The target was a TOBE domain-containing protein from Nocardia: MLVTLLTDMPTGKSGMVRSHGGEWPAVWVGTSPGVGGVQYDVEIEVDDEHSKIEVCGSNSPREGIYLKDEGLKVCGTVNTVYEDGIIALDLKPGNLLLEIQSQSSEMHVGQVVCVSPSVISIFPTGI

The starting binder was a nanobody of 118 residues: QVQLVESGGGLVQPGGSLRLSCAASGFDFGISRMTWVRQAPGKGPEWIAVIKVRGARIRTDSTKGRFTISRDNAKNTLYLQMTSLKPEDTALYYCAKTKRSTDEIDYRGPGTQVTVSS

The site combined acidic target residues (E43, E45, D48, E49, D84, E99) with nonpolar ones (V29, I86, L97, F123), spread over strands and loops. The nanobody met it mainly through CDR2 and CDR3, with some help from CDR1. Numbering runs sequentially along each chain and follows no antibody scheme.

All structures and effects on binding here came from a prediction model, not from experiments. Each design was made from the best design so far, and only improvements were carried forward.

## Design 1: V53F

The binder's V53, in CDR2, rested against target F123. The V53F variant was predicted to enhance affinity and was kept. The ring reached target V29 and S121 as well as F123, and its backbone hydrogen-bonded to target E45. Fuller coverage of this patch probably outweighed the loss of binder K52's salt bridge to target E99.

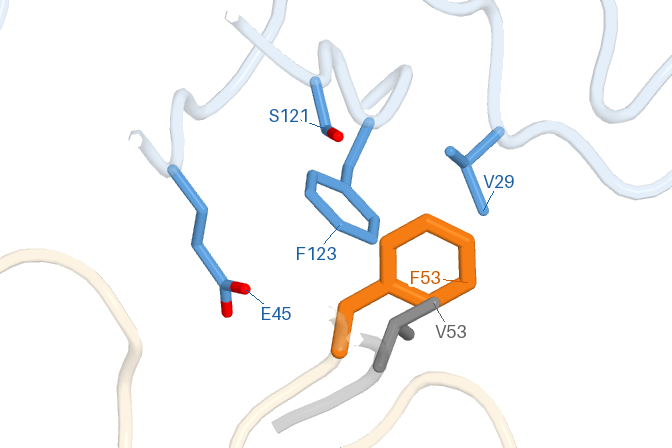
V53F is shown with the old side chain gray, the new one orange, and target V29, E45, S121 and F123 blue. Each close-up shows one of several predicted models, with close polar atoms joined by dashes; the discussion ignores those that don't recur across predictions.

## Design 2: F53Q, A56K, R59Y, T102Y

Besides the new F53, this design replaced binder A56, which had no steady contact, R59, which salt-bridged target D84, and T102, which grazed target L97. Its affinity was estimated to be far lower than that of the best design so far. The binder could not be placed reliably, and no single change could be blamed.

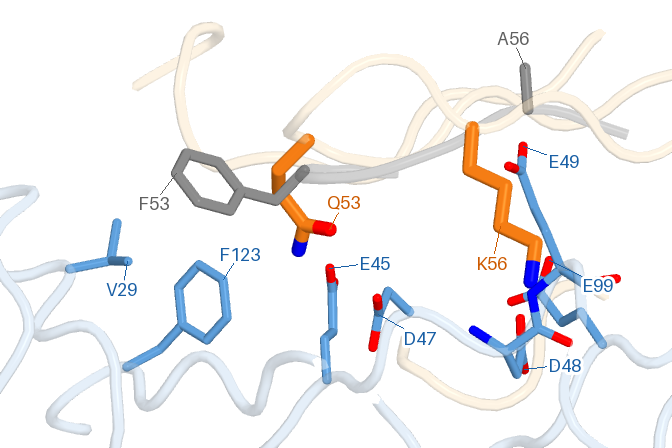
F53Q and A56K are laid onto the earlier pose, near target V29, E45, D48, E99 and F123.

## Design 3: T102Y

Here T102Y was made alone, where CDR3 brushed target L97. The predicted consequence was weakened binding. The binder took a different pose in which the tyrosine found no steady partner, suggesting that the original arrangement accommodated a large ring poorly.

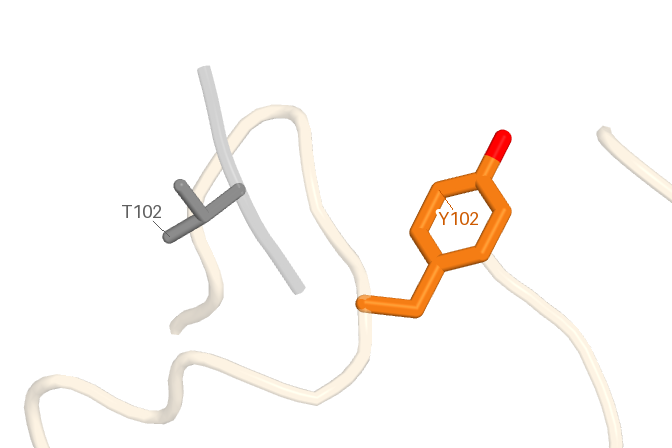
T102Y is shown with the old binder laid onto the new pose.

## Design 4: S101M

The neighbouring binder residue, S101, lay against target N95. S101M was classed by the prediction as sharply affinity-lowering. No trustworthy pose emerged, though methionine may simply have been too long for a position so close to the target's strand.

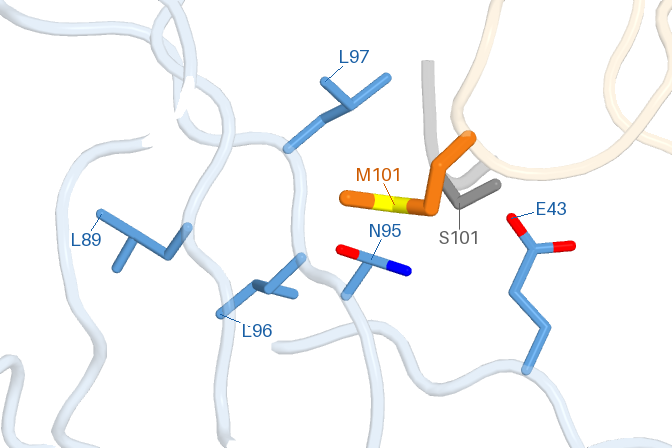
S101M is shown with target E43, L89, N95, L96 and L97.

## Design 5: K99N

The binder's K99, in CDR3, only skimmed target L97. The K99N variant's estimated affinity exceeded that of the best design so far, and it was carried forward. Asparagine made only glancing contact with target E43 and L97. Binder S101, however, gained a hydrogen bond to target E43, while CDR3 lost contacts with target N95 and Y82. The benefit may have come from the loop resettling.

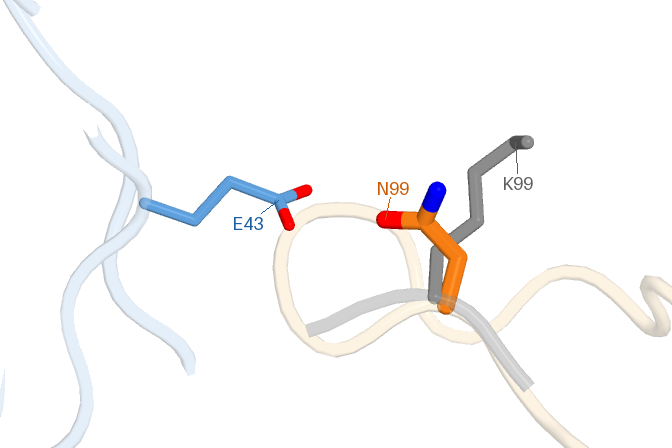
K99N is shown beside target E43.

## Design 6: G55E, R57Y

In CDR2, G55 had no steady partner, and R57 lay against target E99 and Q101. The computed consequence of G55E with R57Y was strengthened binding, so both stayed.

Y57 hydrogen-bonded to target D48 and the backbone of E49. E55 bonded to the backbone of that same target loop, despite sitting near its negative charges, and binder R54 gained a salt bridge to target D47. Engaging this loop probably helped, but the two changes could not be credited separately.

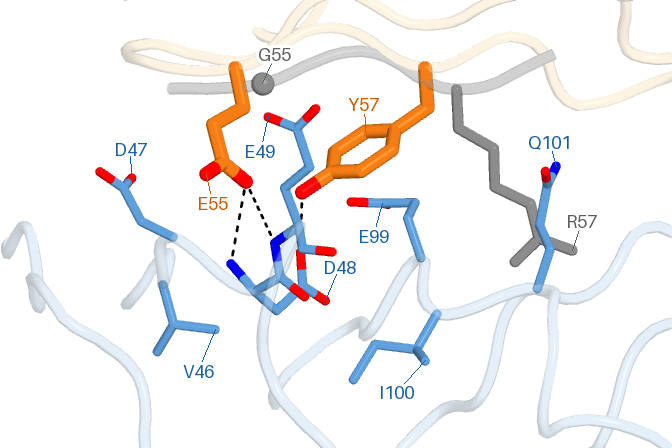
R57Y and G55E are shown with target D47, D48, E49, E99 and Q101.

## Design 7: Y57H

The binder's Y57 touched target D48, E49 and E99. Y57H was predicted to preserve affinity, and tyrosine was retained. Histidine kept the hydrogen bond to target D48 and the packing against E49 and E99, so the lost bond to E49's backbone seemed dispensable.

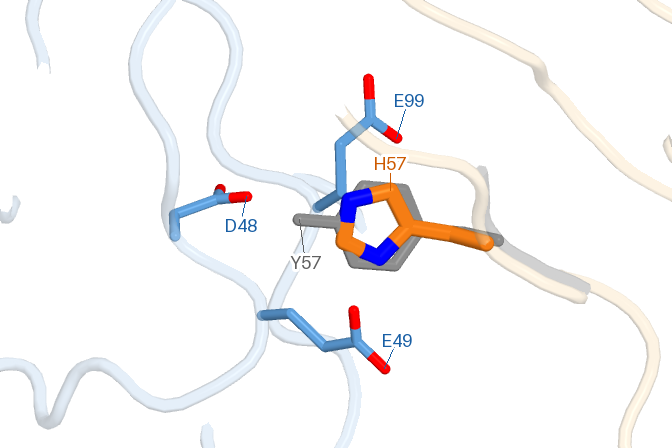
Y57H is shown with target D48, E49 and E99.

## Design 8: E55K

E55K reversed the charge of the binder residue that held the backbone of target D48 and E49. The modelled affinity fell below that of the best design so far. Lysine lost those hydrogen bonds and scarcely reached target E49. A complementary charge apparently could not replace specific contacts.

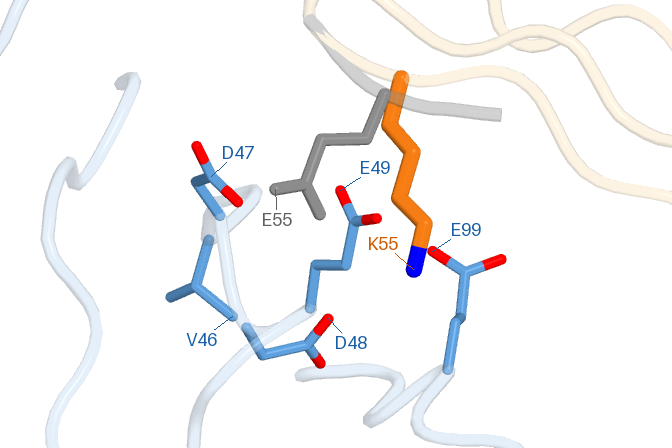
E55K is shown with target V46, D47, D48, E49 and E99.

## Design 9: E55R, R100H, T102S, D106Y

On the binder, E55 held the target's acidic loop, and R100 salt-bridged target E43 and E45. T102 brushed target Y82 and L97, while D106 had no steady contact. The expected consequence of the four changes was stronger binding, and all were kept.

R55 formed a salt bridge to target D48 and a hydrogen bond to the backbone of target E99. H100 hydrogen-bonded to target E45 and, through its own backbone, to E43, while staying against F123. Y106 also bonded to target E43, and S102 remained marginal. The richer hydrogen bonding plausibly helped, although this design alone could not apportion the gain.

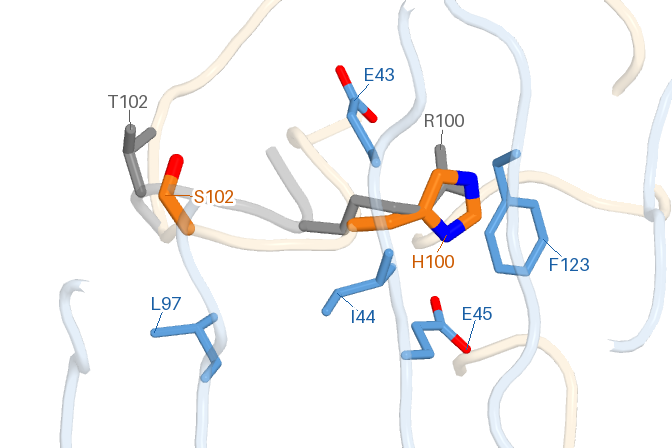
R100H and T102S are shown with target E43, I44, E45, L97 and F123.

## Design 10: D28S, F53G

The binder's D28, in CDR1, touched target T31, and F53 covered target V29 and F123. The double variant was predicted to lower affinity greatly, and its placement was uncertain. Removing the ring from its nonpolar patch was the likelier cause, but D28S was not tested separately.

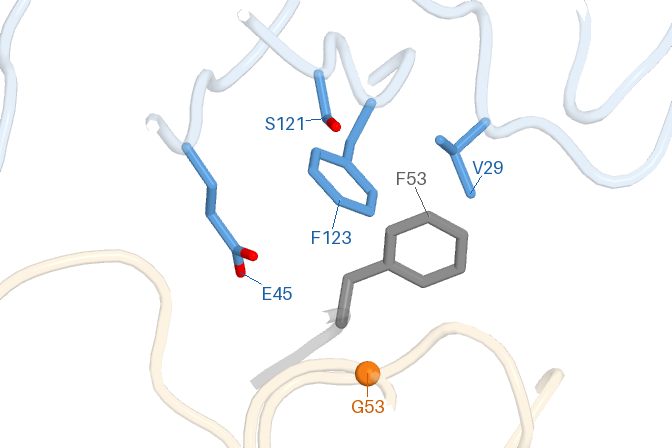
F53G is laid onto the earlier pose, near target V29, E45, S121 and F123.

## Design 11: H100R, S101G

Binder H100 engaged target E43, E45 and F123, while S101 hydrogen-bonded to the backbone of target I44 and N95. With both changed, affinity was estimated to be far below that of the best design so far. The pose shifted, leaving arginine against target E99 and glycine without a steady partner. Salt bridges from binder R33 and R55 also disappeared, suggesting that this part of CDR3 positioned the other loops.

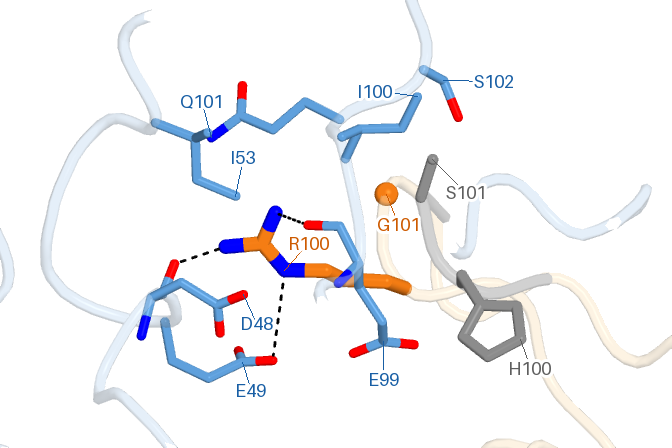
H100R and S101G are shown with the old binder laid onto the new pose, near target D48, E49, E99 and Q101.

## Design 12: H100R

H100R alone replaced the histidine lying against target E43, E45 and F123. The predicted consequence was weakened binding. Arginine restored its salt bridges to both glutamates, but binder N99 lost its hydrogen bond to target E43. The compact histidine probably suited its neighbours better. The milder loss than in the previous design also implied that S101G had added to the damage there.

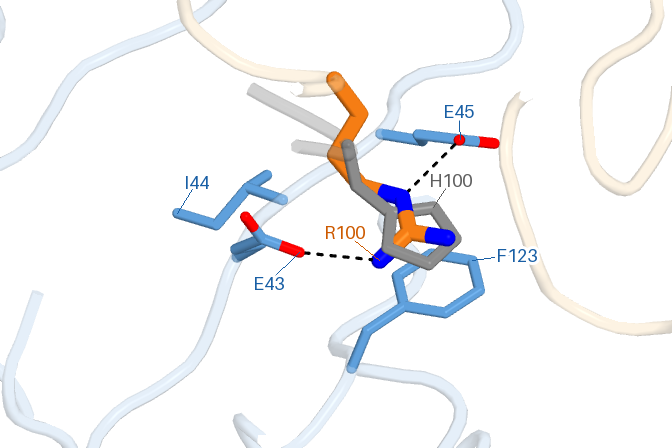
H100R is shown with target E43, I44, E45 and F123.

## Design 13: R59Q

The binder's R59 salt-bridged target D84, leaned on I86 and made a backbone hydrogen bond to Q101. R59Q was computed to be strongly affinity-lowering. Glutamine only grazed target D84 and I86, and binder R33, R55 and Y57 all lost bonds to target E99. Arginine's reach and charge probably secured this whole side of the interface.

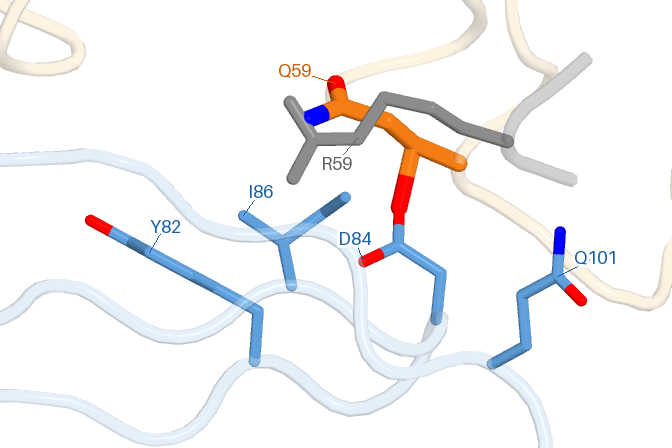
R59Q is shown with target Y82, D84, I86 and Q101.

## Design 14: V50I, R55K, S102T, Y106G

Binder V50 and S102 lightly touched target E99 and L97, respectively, whereas R55 paired with target D48 and Y106 with target E43. This variant's estimated affinity was far lower than that of the best design so far. There was no dependable pose to inspect. Disrupting the R55 and Y106 contacts was a plausible cause, but neither change was isolated.

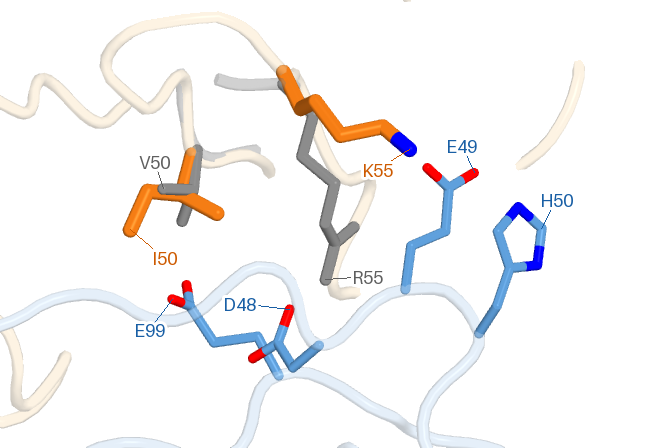
R55K and V50I are laid onto the earlier pose, near target D48, E49, H50 and E99.

## Design 15: K52R, F53L, Y57F, D103I

Binder K52 bridged target D48 and E99, and F53 covered target V29 and F123. Y57 hydrogen-bonded to target E99, and D103 skimmed target Y82 and L97. The modelled consequence of changing all four was much weaker binding.

R52 kept the salt bridges, and I103 settled against target Y82. However, L53 lost target V29 and the backbone bond to E45, while F57, lacking a hydroxyl, lost its bond to target E99. Those losses may explain the result, though their shares could not be separated.

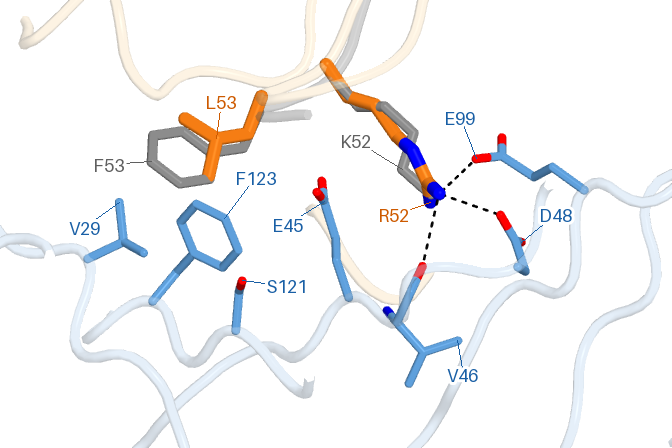
K52R and F53L are shown with target V29, E45, D48, E99 and F123.

## The overall best design

Design 9 was the best overall, with predicted binding far better than the start. It carried V53F, G55R, R57Y, K99N, R100H, T102S and D106Y.

Its sequence was: QVQLVESGGGLVQPGGSLRLSCAASGFDFGISRMTWVRQAPGKGPEWIAVIKFRRAYIRTDSTKGRFTISRDNAKNTLYLQMTSLKPEDTALYYCAKTNHSSDEIYYRGPGTQVTVSS

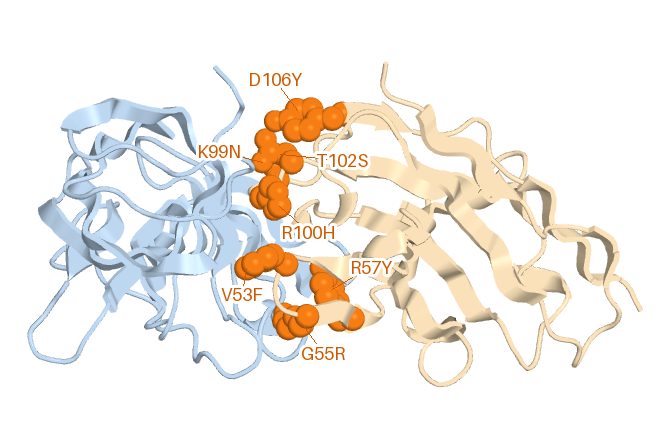
The final complex is shown with the target pale blue, the binder pale orange, and side chains that differ from the start as orange spheres.

## What this target wants

In CDR2, the predictions favored an aromatic ring at binder position 53, over target V29 and F123, and arginine at 59, against target D84. Binder R33, K52 and R55 supplied positive charge around target D48 and E99. Position 57 suited a ring able to hydrogen-bond, with tyrosine and histidine about equal where compared.

In CDR3, they favored polar residues around target E43 and E45: asparagine at binder position 99, histidine at 100 and serine at 101. Y106 joined that network, although its own contribution was never isolated.

The predictions disfavored methionine at binder position 101, tyrosine at 102, glutamine at 59 and every combination that removed F53. Nor did they reward positive charge for its own sake on this acidic surface, since lysine at 55 lost to glutamate, and arginine at 100 lost to histidine.